# Reading an Antibody Interface on a LysM Domain

The target is a LysM peptidoglycan-binding domain-containing protein from Bryobacterales. The binder is an antibody Fv, made of a heavy variable chain (VH) and a light variable chain (VL). Everything below is computed, not measured: the structures are predicted, and a score derived from them, rather than any assay, decides whether a change counts as better or worse.

Target sequence: MPTLDDFKKKYESVLELIPKNNVRLDHLHVANEKLVMTGAAPSEKIRNKVWNQIKAVDPIFADLQCEIAIDSSLPEPIRTYTVVAGDSLWRIAQNHYGNGALYPKIIAANPGKLKDDKSVIHPGDVLAVPED

Starting design: VH: EVKLHQSGAELVNPGASVKISCKAPGYLFTRGLMEWVKQRPGHGLEWIGEINPTKGRTNYNEKFKDKATFTADTSSNTAYMQLSSLTSDDSAVYYCAKQSILYWGQGTTVTVSS VL: DIELTQSPSSMYASLGERVTITCKASQDVHNLLNWFQQKPGKSPKTLIYHASTLFDGVPSRFSGSGSGQDYSLIISSLEFEDMGIYYCLQLYGTSLTFGGGTKLELK

Here is the predicted structure of the unmutated complex.
């Protein structure tokens, strides 16, 4: 009979995503030989991220009963990136978005640090890099 | 000193395929894009393309999109470039590079026999 | 693609001489231009990135300048170990492109 610890080990990568993405976990327990997991995500994008990871662990997930609501009062997670030598906003955007022309999204996410296209970044700068 | 380590020289027949590896330190491998560059004797340097090693997203120079295929393995911190349908024009030194081409591998010589 | 034209394609210079190598881009590359040195049988080594920033461990006699479409690599006082081929690279476009190279030989 699988224990909660057995399920936590199997679904470890899912459980690691939850706090990183500001997902609220309401219930996590074993019932009827299944892991029962309920909570809420700040957006549909984040909920899909959790479900995609569940499917990556076990595409059938027959041992999991999971419900994730949307609660827009939860804050969106902020992805950050620390600048290294050689970086440019263009290359950071190319790496993170697959399209360097999207660097204005990074500028907009860093008011007070970045002003416009001519803003200079330096190694050690910590930039907010929004998700797609 | 930062080292990108590439696989050894290859002597291959026309029409065959070859797979070149490039291993980087883990902190460098998972940060940013891995770039691939071709250098033919007496010719300049040509950018082949790039891969995001953690997401697998690729961006190929149009000239090479039917020639080169990039993959990456984060468990071994190794990226791969496969060259297909080899001809004498593919005889070159191939480099990997990292961190906006600040760091270069030692190069892999591919020789396609005539 | 953004074309980079290096000048001269080759040159001779004496020890202690000030050497200037130029790289002209077909469009503004927003200072996203790097300089490399390559010696025979070796991989390229980065000298300058972002037009004017000296890469770690590179001697201070190397400097870079320029903006827009026009960039230069400068060696203030040539040393014997500076012989080799110099390349520029732009990293602004969707495709990265290199200059054709400049071969620097001792006079």
């Amino acid at each position: 009979m699988p224990t909660l610890d057995d399920f936590k080990k199997k679904y470890e990568s899912v459980l690691e995503l939850i706090p990183k993405n500001n997902v609220r976990l309401d219930h996590l327990h074993v019932a009827n030989e299944k892991l029962v997991m309920t909570g809420a995500a700040p957006s549909e994008k984040i909920r899909n991220k959790v479900w995609n990871q569940i499917k990556a662990v076990d595409p059938i997930f027959a041992d999991l009963q999971c419900e994730i609501a949307i609660d827009s009062s939860l804050p969106e997670p902020i992805r950050t990136y620390t600048v290294v030598a050689g970086d440019s906003l263009w290359r950071i955007a190319q790496n993170h978005y697959g399209n360097g022309a999207l660097y204005p999204k990074i500028i907009a996410a860093n008011p007070g640090k970045l002003k416009d296209d001519k803003s200079v970044i330096h190694p050690g700068d910590v930039l907010a890099v929004p998700e797609d | 000193e930062v080292k990108l380590h590439q696989s050894g020289a290859e002597l291959v027949n026309p029409g065959a395929s070859v797979k070149i590896s490039c291993k980087a330190p883990g902190y460098l491998f998972t940060r940013g894009l891995m770039e691939w560059v071709k250098q033919r004797p007496g010719h300049g340097l040509e950018w082949i393309g790039e891969i995001n090693p953690t997401k697998g997203r690729t961006n190929y120079n149009e000239k090479f999109k039917d020639k080169a295929t990039f993959t990456a393995d984060t468990s071994s911190n190794t990226a791969y470039m496969q060259l297909s349908s080899l001809t004498s024009d593919d005889s070159a030194v191939y480099y990997c590079a990292k961190q906006s081409i600040l760091y270069w591998g030692q190069g892999t010589t591919v020789t396609v026999s005539s | 693609d953004i074309e980079l034209t290096q000048s001269p394609s080759s040159m001779y210079a004496s020890l202690g001489e000030r050497v200037t190598i130029t790289c002209k881009a077909s469009q503004d590359v927003h200072n996203l231009l790097n300089w490399f040195q390559q010696k025979p049988g070796k991989s390229p080594k980065t000298l300058i990135y972002h037009a004017s920033t000296l890469f770690d461990g590179v001697p201070s006699r190397f400097s870079g300048s320029g903006s827009g479409q026009d960039y230069s690599l400068i060696i203030s006082s040539l040393e014997f170990e500076d012989m080799g081929i110099y390349y520029c690279l732009q990293l602004y476009g969707t495709s990265l492109t290199f200059g054709g190279g400049t071969k620097l030989e001792l006079k």

Residues are numbered sequentially along each chain, so the numbers may differ from standard antibody schemes.

The site poses a mixed chemical problem. One side is a helix carrying W90, R91, Q94 and N95: an aromatic ring, a positive charge and two amides. Beside it runs a loop, V84 to S88, where small residues leave the backbone exposed and D87 adds a negative charge. A binder must satisfy the polar groups while fitting closely against the small ones.

In the starting model, VH faces much of the helix. E35 and E50 form salt bridges with target R91, L33 lies against Q94 and N95, and N52 and R57 hydrogen-bond around N95. VH Q99, S100 and L102 meet the loop. VL covers the other end, with L32 on S88, Y49 and H50 on the loop, and Y92 on W90. This is the first reference. Each step changes the current reference, which is replaced only when a swap is predicted to do better.

## 1. VH G32P with VL L91S and L96V

Following G32P, L91S and L96V together, the target is predicted to be bound much worse than by the reference, which stays in place. In the reference, VH G32 lies in CDR-H1 and only grazes target N95. VL L91 and L96, both in CDR-L3, make slight contact with R91, and L91 also touches W90. The model offers no reliable placement for the new side chains. Proline is rigid and could disturb the CDR-H1 loop, but that is an inference, and the three swaps cannot be separated.

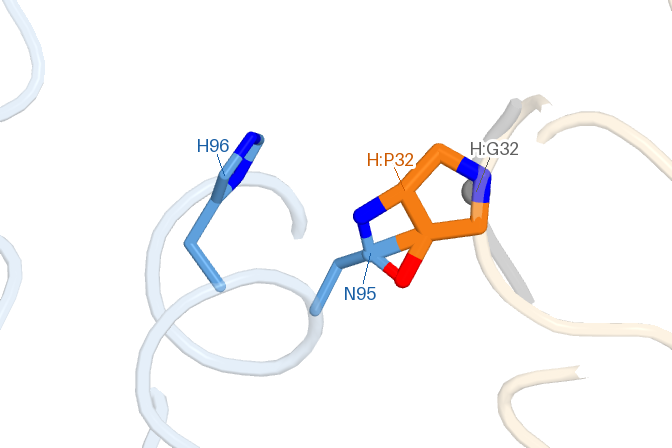
VH G32P near target residues N95 and H96, with the old side chain in gray, the new one in orange and the target's residues in blue. These views use one predicted model apiece and draw its polar contacts as dashes; some don't hold up in repeat predictions, and the text doesn't count them.

## 2. VH G32E and L102F with VL L91I

Outcome of G32E, L102F and L91I: the trio is predicted to destabilize the complex strongly, so the reference is kept. VH L102, in CDR-H3, starts out resting against target A85 and G86, while G32 and VL L91 have only light contacts. None of the replacements is placed with confidence. Phenylalanine is bulkier than leucine, so crowding against the small loop residues is one possible cause. Glutamate at position 32 is another suspect, and nothing here isolates either.

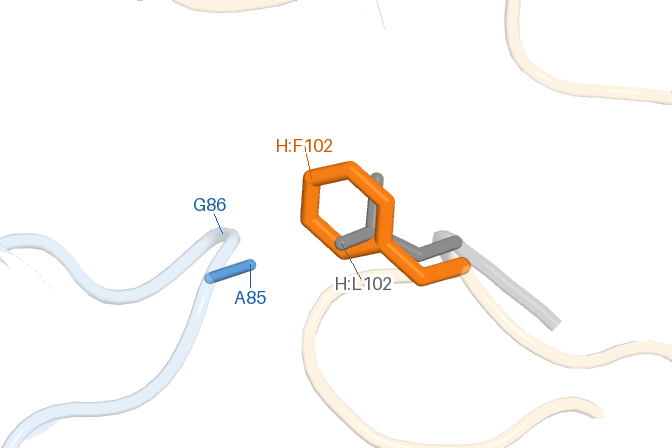
VH L102F, laid onto the earlier design's pose, beside target residues A85 and G86.

## 3. VH L33A and R57Y with VL Y49F

Under L33A, R57Y and Y49F, the interface with the target is predicted to become much weaker, and the reference does not change. Here all three positions have real work to lose. VH L33 packs against Q94 and N95. VH R57, in CDR-H2, hydrogen-bonds to the backbone of N95 and lies on G98. VL Y49, a framework residue, covers A85 and G86. The new contacts cannot be read reliably. Alanine offers less surface than leucine, which may contribute, but the blame cannot be divided.

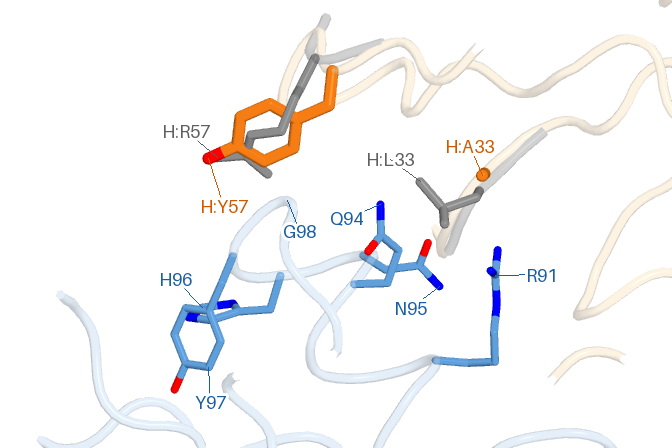
VH R57Y and L33A around target residues R91, Q94, N95, H96, Y97 and G98.

## 4. VH R31Y

With R31Y, the overall complex is predicted to be more loosely bound, and the reference stands. VH R31, in CDR-H1, lies against target V84 in the loop. Tyrosine would seem a reasonable partner for a hydrophobic valine, yet the prediction goes the other way, and the model gives no dependable pose for Y31. The contacts do not explain this result.

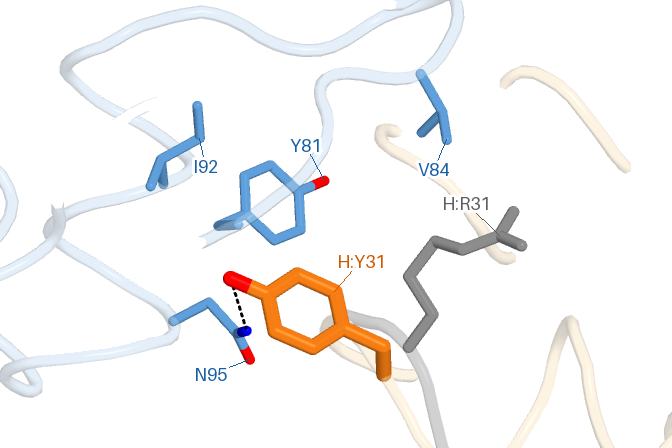
VH R31Y near target residues Y81, V84, I92 and N95.

## 5. VL L96K

Following L96K, the target is predicted to be bound much worse than by the reference, which is retained. VL L96 sits in CDR-L3 and makes only light contact with target R91. A small contact need not mean a tolerant position: lysine brings a positive charge towards an arginine, and repulsion is the likely reason. The pose of K96 is too uncertain to confirm it.

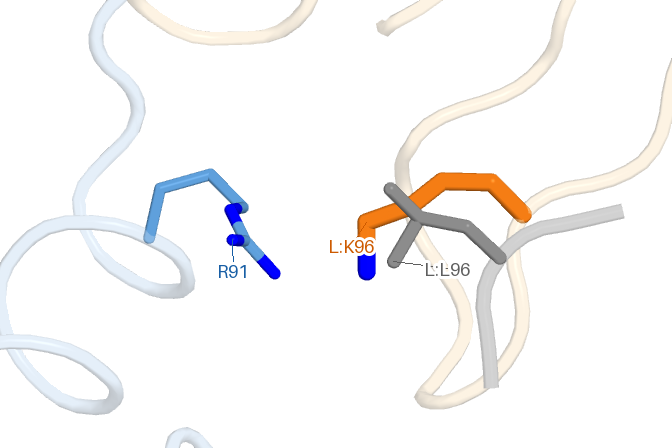
VL L96K beside target residue R91.

## 6. VH L33D and E50G with VL T94L

Outcome of L33D, E50G and T94L: a strongly destabilized complex, according to the prediction, and no new reference. VH L33 packs on Q94 and N95. VH E50, in CDR-H2, forms a salt bridge with R91 and a hydrogen bond with Q94. VL T94 has just a light touch on W90. Glycine has no side chain with which to replace E50's charge, so losing that salt bridge probably hurts. Still, L33D changes a hydrophobic contact at the same time, and the new arrangement is not confidently modelled.

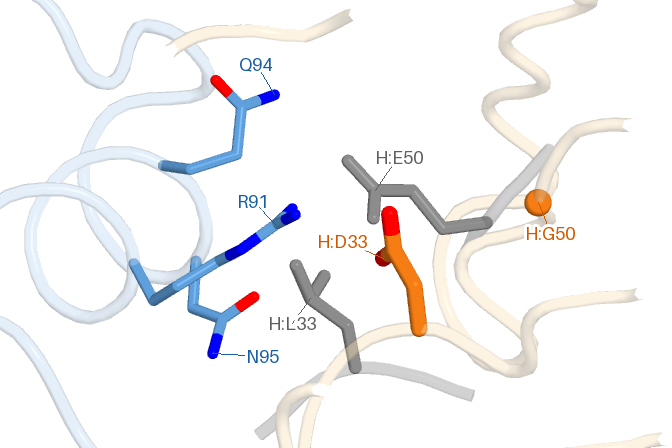
VH L33D and E50G near target residues R91, Q94 and N95.

## 7. VH L33I

Under L33I, the interface with the target is predicted to become weaker, so the reference remains. This swap tests position 33 alone, and it is a mild one: isoleucine is as hydrophobic as leucine and much the same size, but branches differently. The starting leucine packs against Q94 and N95; no trustworthy pose shows what I33 does instead. A plausible reading is that side-chain shape matters here, as well as hydrophobicity.

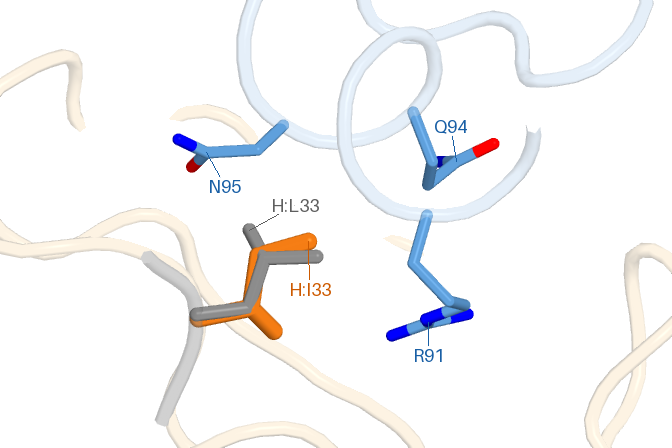
VH L33I beside target residues R91, Q94 and N95.

## 8. VL L32I

With L32I, the overall complex is predicted to be more tightly bound, and this design becomes the reference. VL position 32, in CDR-L1, packs on target S88 both before and after. The visible gain is next door, where VL L91 now packs against R91. The same leucine-to-isoleucine change that is unfavorable at VH 33 is favorable here, so the surroundings matter more than the residue type. The improvement may come from a small resettling of VL, though the contacts only suggest this.

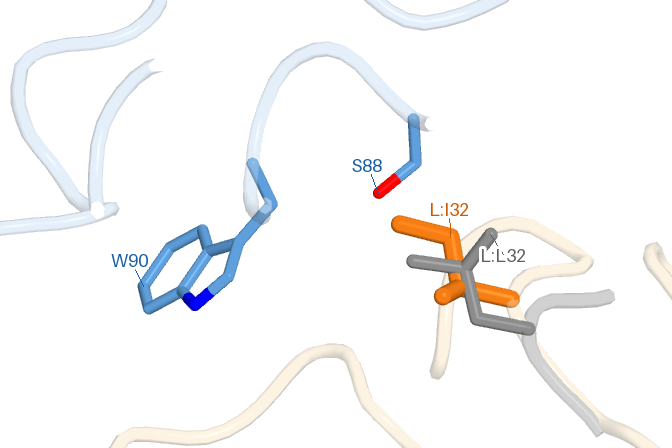
VL L32I near target residues S88 and W90.

## 9. VH N59T

Following N59T, the target is predicted to be bound about as well as by the reference, which still carries VL I32 and is not replaced. VH N59, in CDR-H2, brushes against target Q94, and T59 does the same. Both side chains are polar and fairly small, and neither makes a substantial contact, which probably explains the lack of effect.

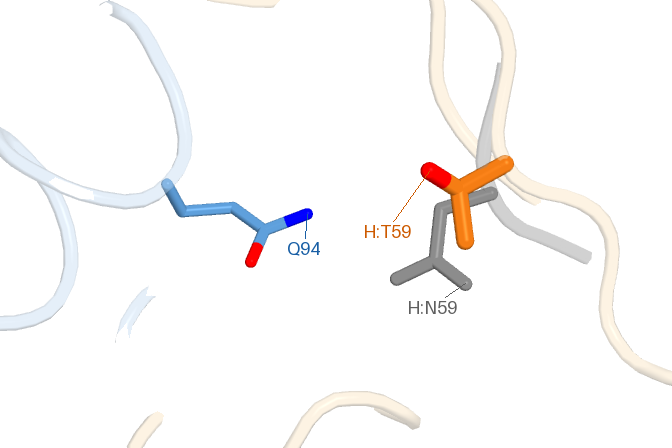
VH N59T beside target residue Q94.

## 10. VH Q99F

Outcome of Q99F: the complex is predicted to be strongly destabilized, and the reference holds. VH Q99, in CDR-H3, does two jobs, packing on V84 and hydrogen-bonding through its side chain to the backbone of A85. Phenylalanine could in principle cover the valine, but its side chain cannot form that hydrogen bond. The loss is a likely reason for the decline, although F99 has no confidently predicted position.

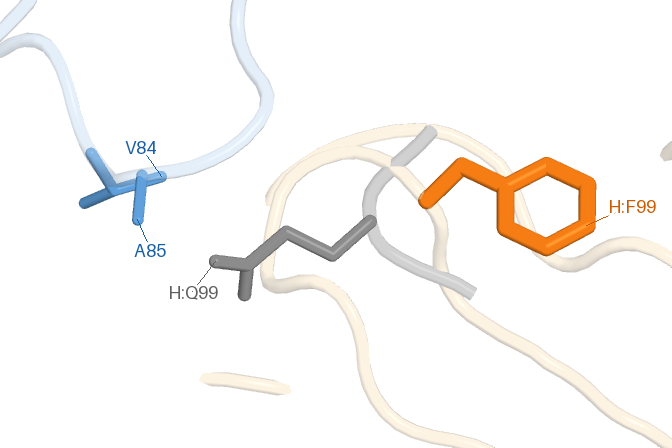
VH Q99F near target residues V84 and A85.

## 11. VH S100E

Under S100E, the interface with the target is predicted to become neither stronger nor weaker, and the reference stays. VH S100, in CDR-H3, packs on G86 and hydrogen-bonds to its backbone. E100 still packs on G86 and gains a salt bridge with R91, but it gives up that hydrogen bond and brings its negative charge close to D87. VH L33 also loses its packing on Q94. The gains and losses plausibly cancel.

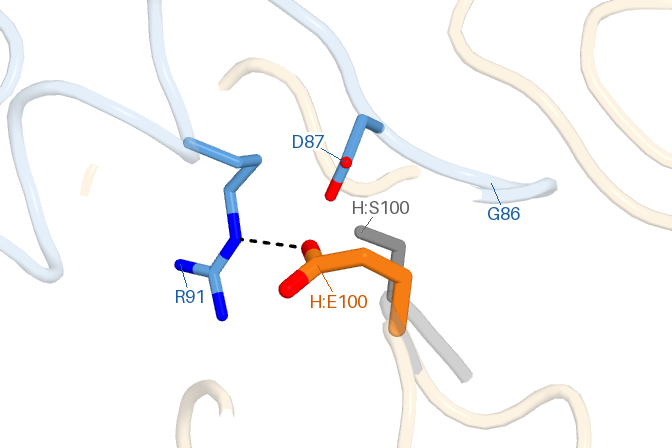
VH S100E among target residues G86, D87 and R91.

## 12. VL G93S

With G93S, the overall complex is predicted to be more tightly bound, and the design with S93 is the new reference. VL G93, in CDR-L3, barely reaches W90. After the swap, the backbone of S93 hydrogen-bonds to W90, taking over from the backbone of neighboring Y92. Y92 in turn gains packing and a hydrogen bond with target Y103. The new serine side chain makes none of these contacts itself, so the benefit probably comes from a shift in the loop.

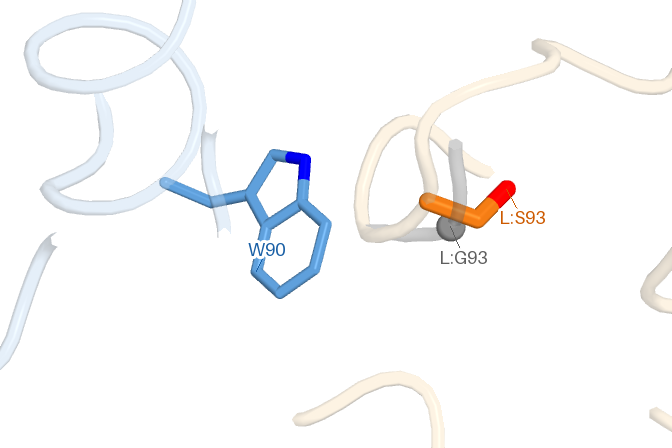
VL G93S beside target residue W90.

## 13. VH N52D

Following N52D, the target is predicted to be bound worse than by the reference, which is kept. VH N52, in CDR-H2, hydrogen-bonds to both the side chain and the backbone of target N95. D52 is nearly the same size but only grazes N95. Nearby, VH K55 loses its hydrogen bond to the backbone of H96, and VL H50 no longer packs on G86. Replacing a neutral amide with a negative charge is the likely trigger.

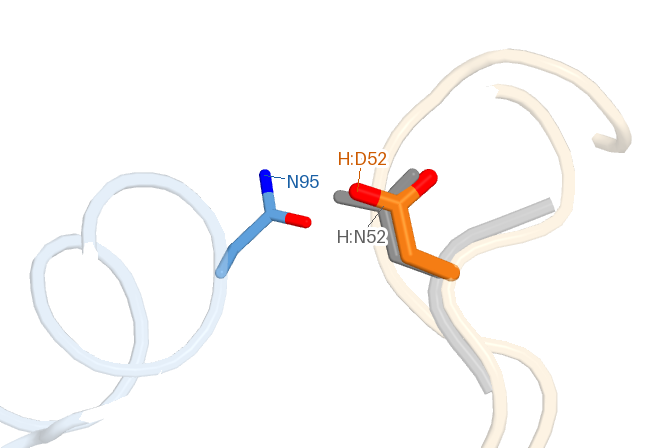
VH N52D near target residue N95.

## 14. VH N52Q and S100N with VL Y92R

Outcome of N52Q, S100N and Y92R: the complex is predicted to be stabilized, and the triple change becomes the reference. VH Q52 keeps a hydrogen bond to the side chain of N95 but loses the one to its backbone. VH N100 retains the S100 contacts with G86 and adds hydrogen bonds to D87 and R91. VL R92 still packs on W90 but gives up Y103, and the S93 backbone hydrogen bond to W90 also disappears. N100 shows the clearest new contacts, perhaps because a neutral amide can serve both charged neighbors. The three swaps were not separated, so none can claim the gain.

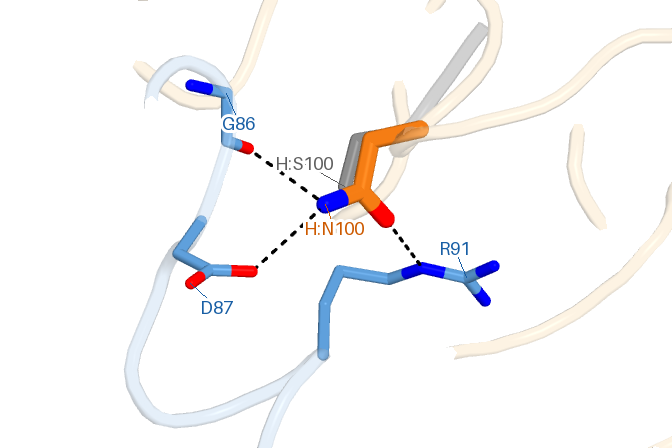
VH S100N among target residues G86, D87 and R91.

## The final design

The last reference is the best design overall. It carries VH N52Q and S100N with VL L32I, Y92R and G93S, and is predicted to be bound much more tightly than the starting design. Confidence in its modelled interface is moderate, and whether it binds in reality is unknown.

Final design: VH: EVKLHQSGAELVNPGASVKISCKAPGYLFTRGLMEWVKQRPGHGLEWIGEIQPTKGRTNYNEKFKDKATFTADTSSNTAYMQLSSLTSDDSAVYYCAKQNILYWGQGTTVTVSS VL: DIELTQSPSSMYASLGERVTITCKASQDVHNILNWFQQKPGKSPKTLIYHASTLFDGVPSRFSGSGSGQDYSLIISSLEFEDMGIYYCLQLRSTSLTFGGGTKLELK

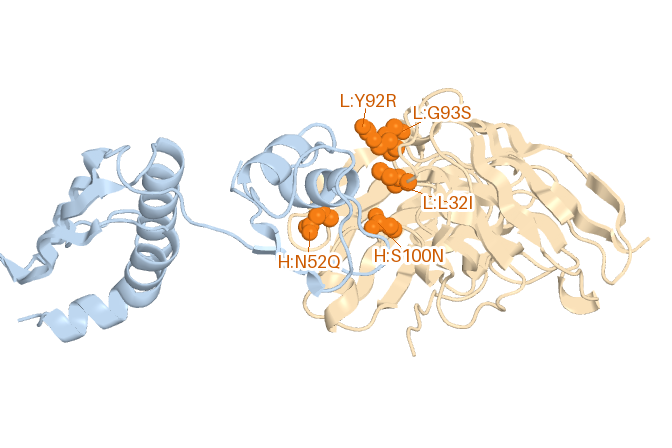
The whole final complex, with the target in pale blue, the binder in pale orange, and the side chains that differ from the start as orange spheres.

## What this target wants from a binder

Around R91, the predictions favor negative charge from VH. E35 and E50 keep their salt bridges in the final model, although E35 was never varied and E50 changed only alongside other residues. Positive charge should stay away from VL 96, where lysine alone is strongly unfavorable.

Against Q94 and N95, leucine at VH 33 is favored. Isoleucine alone is worse, and alanine and aspartate appear only in much worse combinations. At VH 52, a neutral amide looks suitable: aspartate is worse, while glutamine is part of an improved set.

The V84 to D87 loop favors side chains that reach its exposed backbone. Glutamine at VH 99 does so, and phenylalanine there should be avoided. At VH 100, asparagine engages G86, D87 and R91 within an improved combination, whereas glutamate meets D87 with like charge and brings no net gain. Arginine is preferred to tyrosine at VH 31, for reasons that remain unclear.

On the VL side, isoleucine at 32 and serine at 93 are each favored on their own evidence. Arginine at 92 is acceptable in its combination, but its separate value is unknown.

The broader lesson is to match charge and hydrogen bonding first, then test shape. Similar side chains are not interchangeable, and a residue with little contact can still matter a great deal.